Engineer: The target is an RloB domain-containing protein from Polyangium spumosum: MVHKIRRMGLVQRTIGARSAQLYVVATEDTHAAAQYLHALQENNLVDRSRVRIIVLPTDEGRGAPTHLLERLTEYRSGLDRCLDEDEFWAVFDVDHHRSKELSDFAMRARQKGFDIAGSNPCFELWLLLHETEDTSAVVTHAEDARAATLCEKELRRVLGQYNKKGIDTSRISRETVATAVARSAAMDDGAPWPSQVGTHVHRLVKRLPPPAVHAPSSP

The starting minibinder is: MRELLEAILRELKRVASPEDQEYIDFILKALAESGGDPSARLIEETLRFIPRAIARIRERRARRRRRR

Folding the sequences together gives this model.
């Protein structure tokens, strides 16, 4: 006979009283940013007993940054229970947006209680910082109309190969993520969105609790 | 804490670059909308911005002195 307390306790703890804190993250597509965020969980770089990352990519390619906020709003509205500590983030590339558009987007995000993490020119700068602290090639092209394409080219040069549709997640480890956080923080301009070459993705990633030392990742 | 941060930001705006003035206006609006109790996150963001804006102001003043 299955004992009553074990069954009721597991259901109560798993479903109701101890829901993991959500990090709901809207990305502009299903490419690098979405894959990176999934990899943080798949590589056991976050404490999955305490947090859960929900990735909301657009299926139809890059849209205006306000579409990210609509995705976050729809997801929050659909939650049976939204905890006070749940976090809602928009991860986006600065290269494709004008300053006025970004300012309006950032204020609207704040008014909704959402956070933003921009990368200038693009998310590939965040990936580059996992591999090197040398951003000089990206800075050289900061004013180029193709700054994001050239940033991706630099990442490909450093990695030897790079495909944004299928990133190499084996390079995403506790050590490389900590290094990228430190490198990104060192170039963080303190601004609400990065108007110069830089990335704010570390502002999101540093909030994710690492796994407990005595509770190794699932095989 | 909000009132102190707002006072500092208003003083910085008087000498900041146009780009930093835009950021300062954004942060001041966010602080005003928070009422009397800004979130820990907004405070953290403001404290991240202020020393970096000060450094940019100092760099601009140092460049002007070198051109004399």
């Amino acid at each position: 006979m299955v004992h009553k307390i074990r069954r009721m306790g597991l259901v109560q703890r798993t479903i109701g009283a101890r829901s993991a804190q959500l990090y709901v993250v809207a990305t502009e597509d299903t490419h690098a940013a979405a894959q990176y965020l999934h990899a943080l969980q798949e590589n056991n770089l976050v404490d999955r007993s305490r947090v859960r990352i929900i990735v909301l990519p657009t299926d139809e390619g890059r849209g205006a940054p306000t579409h990210l906020l609509e995705r976050l709003t729809e997801y929050r509205s659909g939650l049976d229970r939204c905890l006070d500590e749940d976090e809602f983030w928009a991860v986006f590339d600065v290269d494709h947006h004008r300053s006025k558009e970004l300012s309006d987007f950032a204020m609207r995000a704040r008014q909704k209680g959402f956070d933003i993490a921009g990368s200038n020119p693009c998310f590939e700068l965040w990936l580059l910082l996992h591999e090197t602290e040398d951003t000089s090639a990206v800075v050289t092209h900061a004013e180029d109309a193709r700054a994001a394409t050239l940033c991706e080219k630099e990442l490909r040069r450093v990695l030897g190969q790079y495909n944004k549709k299928g990133i190499d997640t084996s390079r995403i480890s506790r050590e490389t993520v900590a290094t990228a956080v430190a490198r990104s923080a060192a170039m963080d301009d303190g601004a609400p969105w990065p108007s110069q070459v830089g990335t704010h993705v570390h502002r999101l990633v540093k909030r994710l609790p690492p796994p407990a030392v005595h509770a190794p990742s699932s095989p | 804490m909000r009132e102190l941060l707002e006072a500092i930001l208003r003083e910085l705006k008087r000498v900041a670059s146009p780009e930093d003035q835009e950021y300062i206006d954004f942060i001041l609006k966010a602080l005003a909308e928070s009422g009397g109790d800004p979130s820990a996150r907004l405070i953290e963001e403001t404290l991240r911005f202020i020393p970096r804006a000060i450094a940019r102001i100092r760099e601009r003043r140092a460049r002007r002195r070198r051109r004399r």

Analyst: All structures and outcomes here come from model predictions, not from experiments.

Engineer: The first step combines Y23F, K29Y, R41Q and E45Q. Binder Tyr23 packs on target Ala191, Pro192 and Trp193 and hydrogen-bonds to Trp193 and Ser195. Lys29 touches target Met107, while Arg41 and Glu45 form salt bridges with target Asp115 and Arg110, respectively.

Analyst: The set is expected to reduce affinity sharply. No reliable pose emerges, and the four effects cannot be separated.

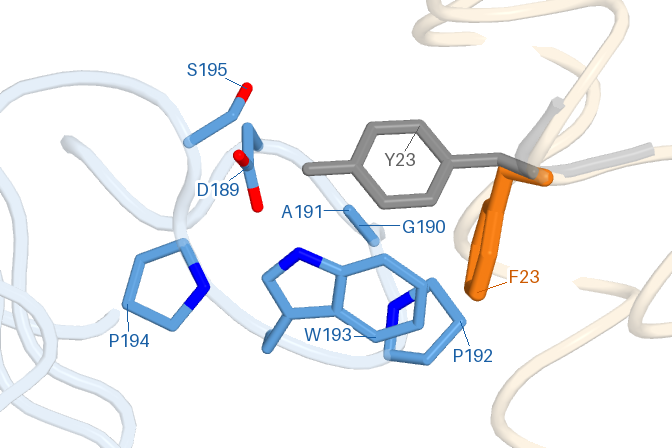
Y23F overlaid on the earlier pose near target Pro192, Trp193 and Ser195, with the old side chain gray, the new one orange and target residues blue. In every panel, a dashed line is a polar contact in that particular model; some don't hold up in repeat predictions, and the text doesn't count them.

Engineer: What about R41N alone, at the bridge to target Asp115?

Analyst: A large drop in affinity is expected, with no dependable pose. Short, neutral asparagine cannot form that bridge, which may be an anchor.

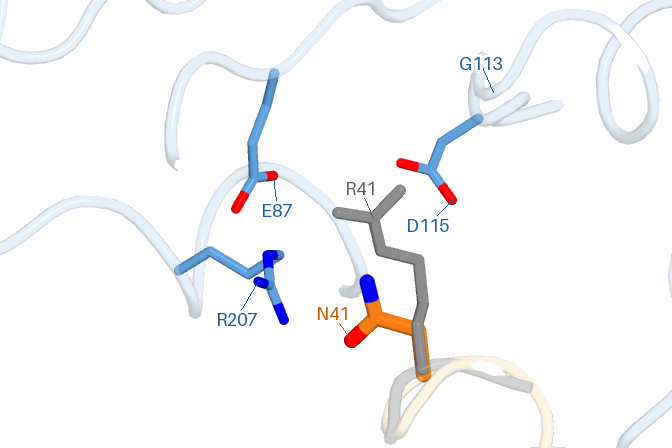
R41N overlaid on the earlier pose near target Asp115 and Arg207.

Engineer: And Y23F alone, against the target's Ala191–Ser195 loop?

Analyst: It is expected to reduce affinity greatly. Phenylalanine still packs there but makes no hydrogen bonds, suggesting that the loop needs a polar partner.

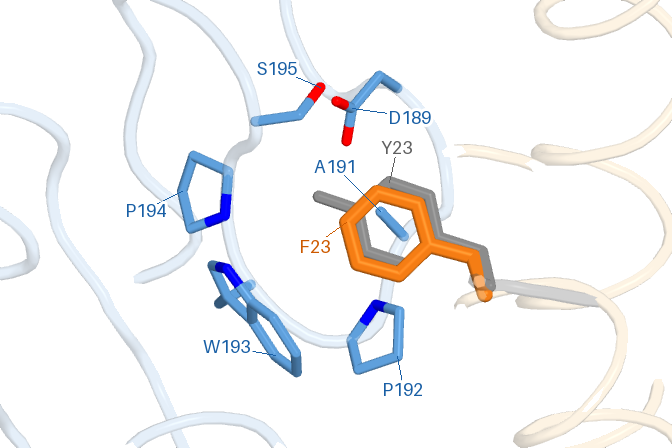
Y23F beside target Ala191, Pro192, Trp193 and Ser195.

Engineer: Next come F26M, E33Q, E44P and F49T. Binder Phe26 rests on target Ala106, Met107, Pro192 and Trp193. Glu33 hydrogen-bonds to target Gln111, Glu44 has no steady partner, and Phe49 covers target Gly190.

Analyst: Expected affinity falls steeply, and the binder has no convincing placement. Losing two aromatic rings could matter, as could putting proline into the binder's third helix.

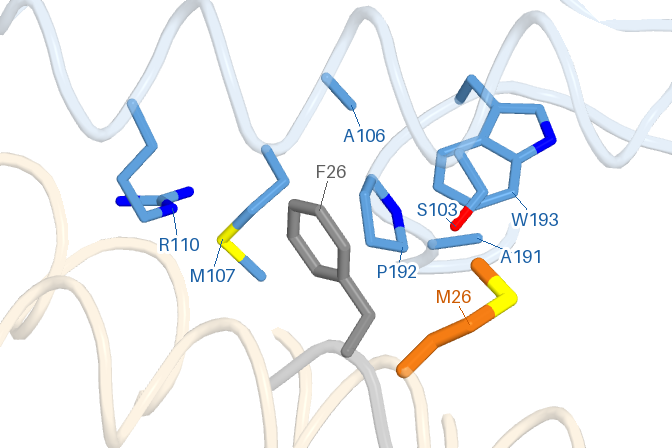
F26M overlaid on the earlier pose near target Met107, Pro192 and Trp193.

Engineer: What does R56K do? Binder Arg56 hydrogen-bonds to the backbone of target Asp189.

Analyst: It is expected to reduce affinity severely, leaving the pose uncertain. Lysine keeps the charge, so arginine's reach or its multiple hydrogen-bond donors may be what counts.

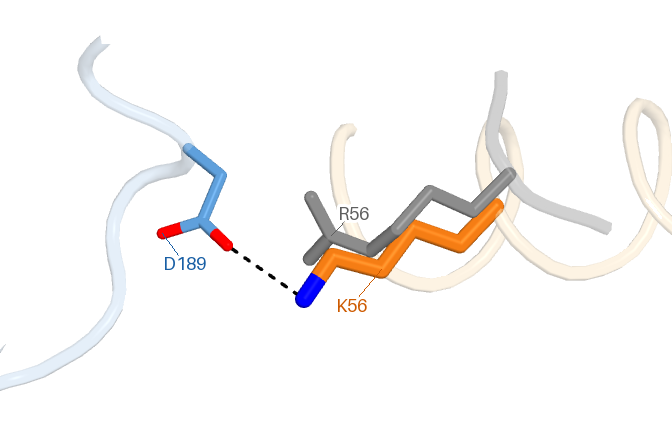
R56K beside target Asp189.

Engineer: Consider E22M, F26W, F49E and R52K. Binder Glu22 hydrogen-bonds to target Ser99, Phe26 and Phe49 pack as before, and Arg52 contacts target Asp188's backbone and Asp189.

Analyst: Together they are expected to reduce affinity heavily, with no trustworthy pose. Tryptophan may crowd its site, or Glu49 may repel the target's aspartates, but neither is isolated.

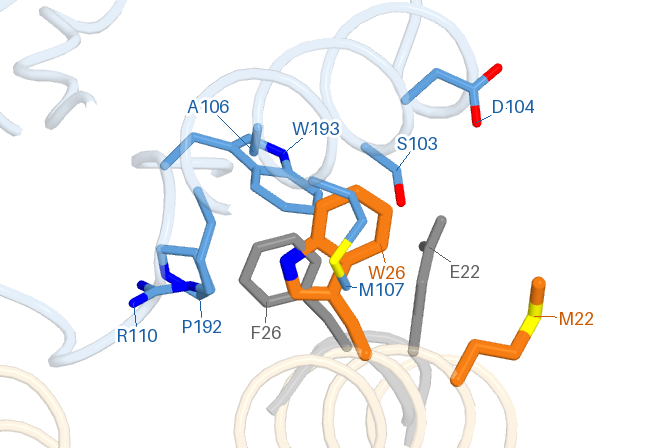
F26W and E22M overlaid on the earlier pose near target Ser103, Met107 and Trp193.

Engineer: How does Y23H fare, where the tyrosine packs and hydrogen-bonds along the target loop?

Analyst: It is expected to enhance affinity and becomes the running best. His23 keeps the packing on target Ala191, Pro192 and Trp193 and hydrogen-bonds to Trp193. A compact ring with polar atoms seems to suit this spot.

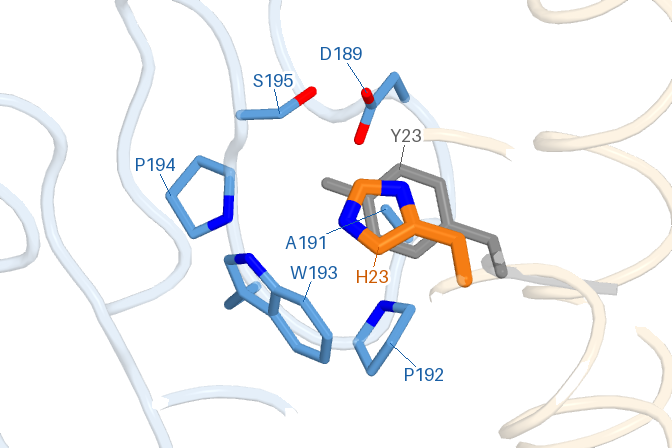
Y23H beside target Ala191, Pro192 and Trp193.

Engineer: With His23 in place, what about R41Q? Binder Arg41 bridges to target Asp115 and lies against Arg207.

Analyst: Much lower affinity is expected. Gln41 finds no lasting contact, and the pose shifts. Both neutral amides fare badly, pointing to the salt bridge as important despite the like charge nearby.

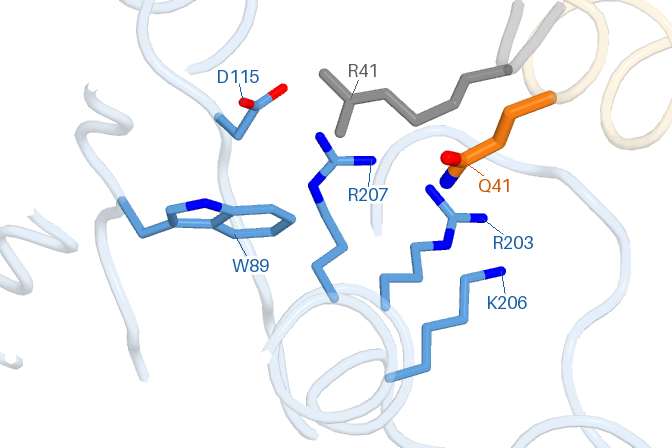
R41Q near target Asp115 and Arg207.

Engineer: And E33V? Binder Glu33 now pairs with target Arg110.

Analyst: Expected affinity is essentially unchanged, so the running best stays. The binder adopts a different pose, with Val33 on target Ala191, Trp193 and Ser195, so this says little about valine at the original site.

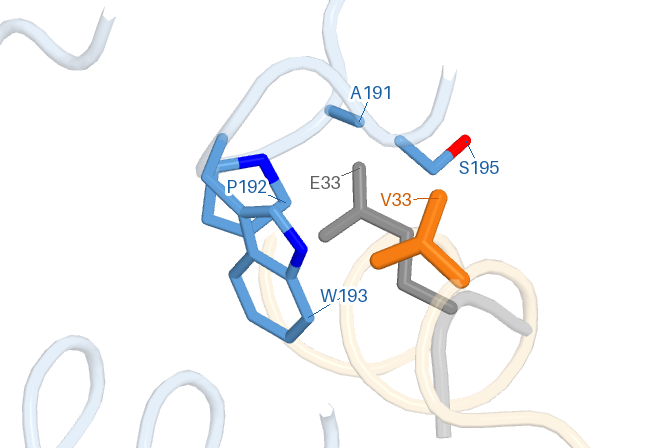
E33V near target Ala191, Trp193 and Ser195, with the old binder overlaid on the new pose.

Engineer: What happens with H23E, replacing the ring that packs on the target loop and bonds to Trp193?

Analyst: This is expected to reduce affinity drastically, and no clear pose remains. Glutamate has no ring and cannot donate a side-chain hydrogen bond, probably a poor match for the loop's backbone carbonyls.

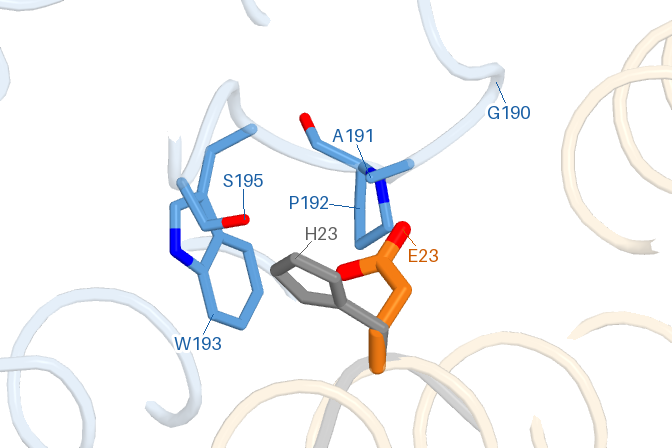
H23E overlaid on the earlier pose near target Pro192, Trp193 and Ser195.

Engineer: And H23R, at those same contacts?

Analyst: No real change in affinity is expected, and His23 stays. Arg23 packs along the target loop, hydrogen-bonding to Ser195 and the backbones of Trp193 and Pro194. Tyrosine, histidine and arginine can all donate hydrogen bonds, unlike phenylalanine and glutamate, which may explain the pattern.

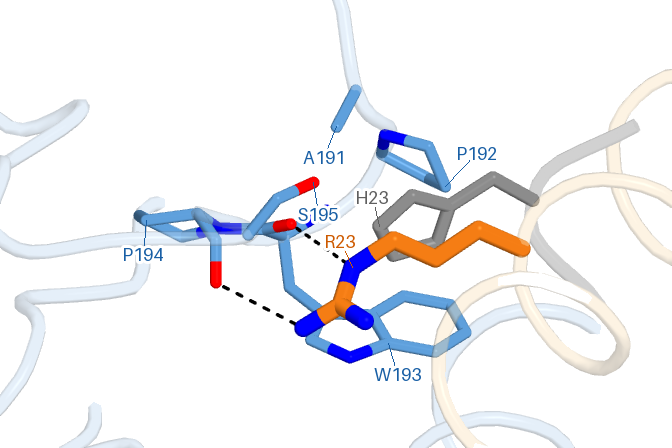
H23R beside target Trp193, Pro194 and Ser195.

Engineer: The next step is F26Y. Binder Phe26 currently packs on target Ala106, Met107, Arg110 and Pro192.

Analyst: The replacement is expected to enhance affinity, so Tyr26 joins His23 in the running best. It touches the same residues, while binder Glu19 gains a hydrogen bond to target Trp193. The hydroxyl may suit the polar edge by Arg110, but the ring's contacts do not explain the gain.

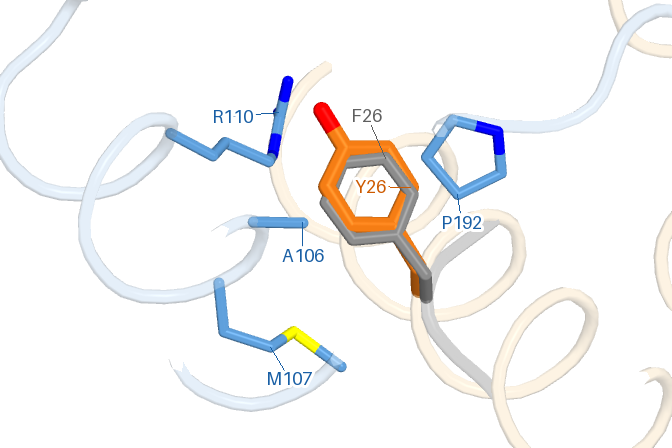
F26Y beside target Ala106, Met107, Arg110 and Pro192.

Engineer: What about E22V? Binder Glu22 hydrogen-bonds to target Ser99 and also touches Ser103.

Analyst: It is expected to reduce affinity and is set aside. Val22 packs on target Ser99 and Trp193, but the Ser99 hydrogen bond goes, as does binder Glu19's bond to Trp193. Those losses may outweigh the new contacts.

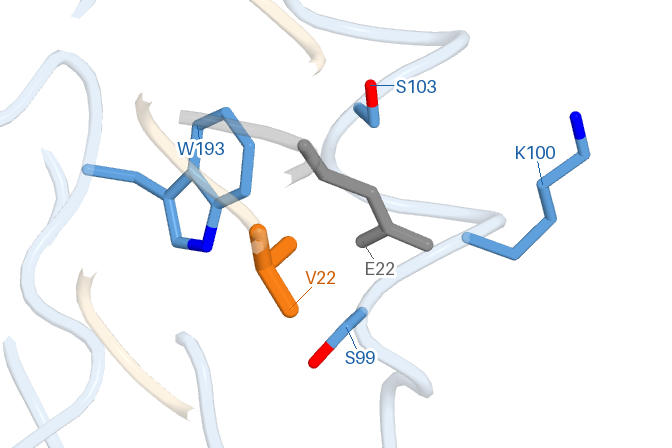
E22V beside target Ser99, Ser103 and Trp193.

Engineer: Now take Y26F, E45Y, R48K and F49W. Binder Tyr26 sits between target Met107 and Pro192, and Glu45 bridges to target Arg203. Arg48 bonds to target Ala185's backbone and lines Asp188–Gly190, while Phe49 covers target Gly190 and Ala191.

Analyst: A major loss of affinity is expected, with no credible pose. This undoes the favorable tyrosine, removes a salt bridge and adds bulk, and any of those could contribute.

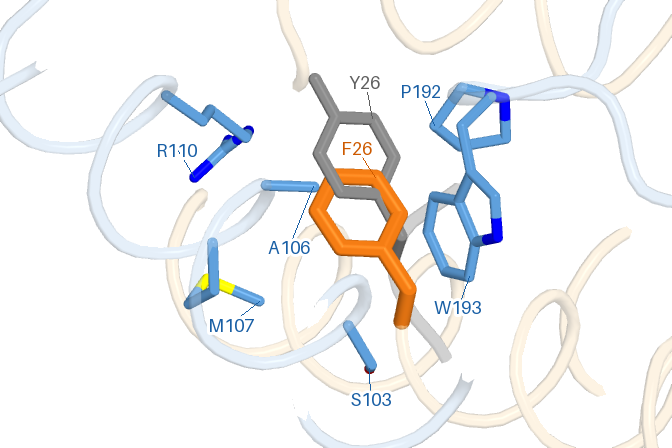
Y26F near target Ala106, Met107, Arg110 and Pro192.

Engineer: And A30G? Binder Ala30 packs on target Arg110 and hydrogen-bonds to it through its own backbone.

Analyst: Affinity is expected to stay about level, and the running best keeps alanine. Gly30 only grazes Arg110, but binder Tyr26's backbone picks up a bond to it, perhaps compensating.

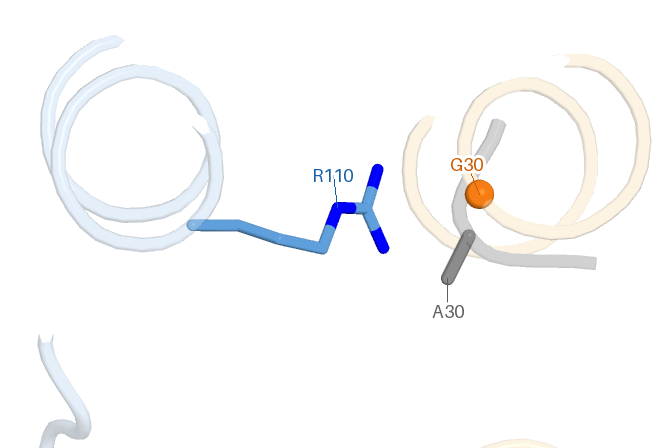
A30G beside target Arg110.

Engineer: What of R56E? Binder Arg56 now only brushes target Asp189, Ser195 and Gln196.

Analyst: It is expected to reduce affinity substantially. The binder takes another pose, with Glu56 bridging to target Lys165. Repulsion from Asp189 is plausible, though the earlier lysine result suggests that charge is only part of the reason.

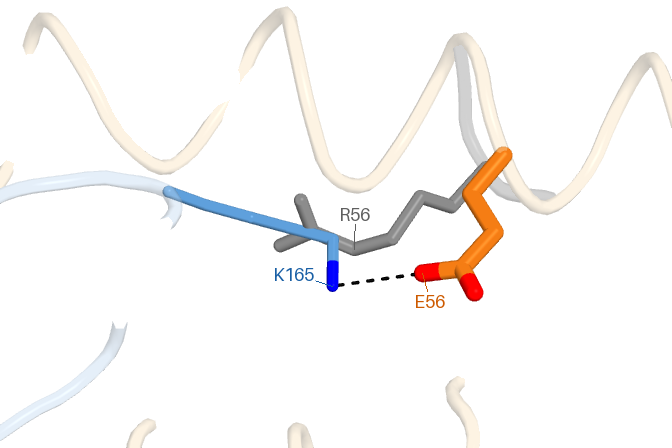
R56E near target Lys165, with the old binder overlaid on the new pose.

Engineer: Then there are E19K, E22V, I27Y and R48F. Binder Glu19 contacts target Trp193 and Ser195, and Glu22 contacts target Ser99 and Ser103. Ile27 has no steady partner, and Arg48 bonds to target Ala185 and lies along Asp188–Gly190.

Analyst: This combination is expected to enhance affinity and becomes the running best. The pose shifts, and Lys19 bridges to target Glu143 and bonds to Ser195's backbone. Val22 packs on target Ser99 and Trp193, Tyr27 on Pro192, and Phe48 on Asp188 and Gly190. The new charge pair and aromatic packing may help, but no single replacement can be credited, and E22V alone is unfavorable.

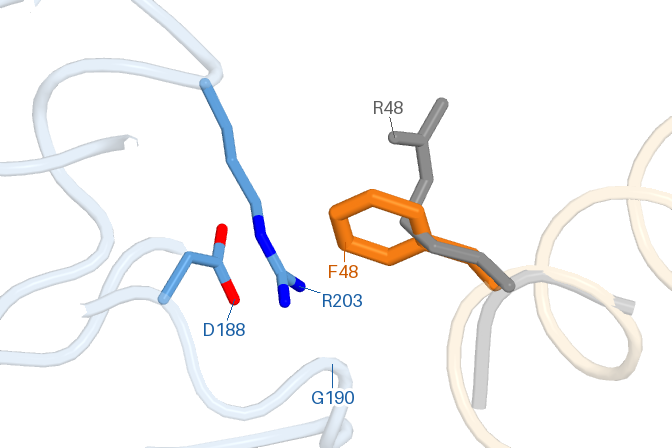
R48F near target Asp188, Gly190 and Arg203, with the old binder overlaid on the new pose.

Engineer: Which design is best overall?

Analyst: That one, carrying E19K, E22V, Y23H, F26Y, I27Y and R48F. Its interface is confidently predicted, and its expected affinity is far above the starting design's.

Its sequence is: MRELLEAILRELKRVASPKDQVHIDYYLKALAESGGDPSARLIEETLFFIPRAIARIRERRARRRRRR

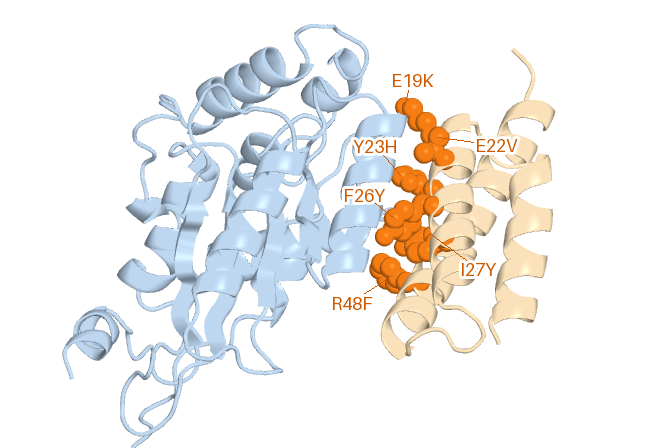
The whole final complex, with the target pale blue, the binder pale orange and the changed side chains as orange spheres.

Engineer: What does this target want from a binder?

Analyst: The predictions favor a binder that covers the target's Asp188–Ser195 loop and the helix bearing Met107 and Arg110. On the binder's second helix, position 23 needs a side chain that packs and can donate hydrogen bonds, with histidine and arginine ahead of tyrosine. Position 26 prefers tyrosine, which in the final design packs on target Ala106, Met107 and Pro192 and hydrogen-bonds to Arg110.

On the third helix, they favor Arg41 opposite target Asp115 and Arg56 near target Asp189. Binder Glu45, Phe49 and Arg52 also make contacts, but are never varied alone. Lys19, Val22, Tyr27 and Phe48 are supported only as a group.

The predictions argue against phenylalanine or glutamate at binder position 23, neutral amides at 41, lysine or glutamate at 56, and valine at 22 without its accompanying replacements.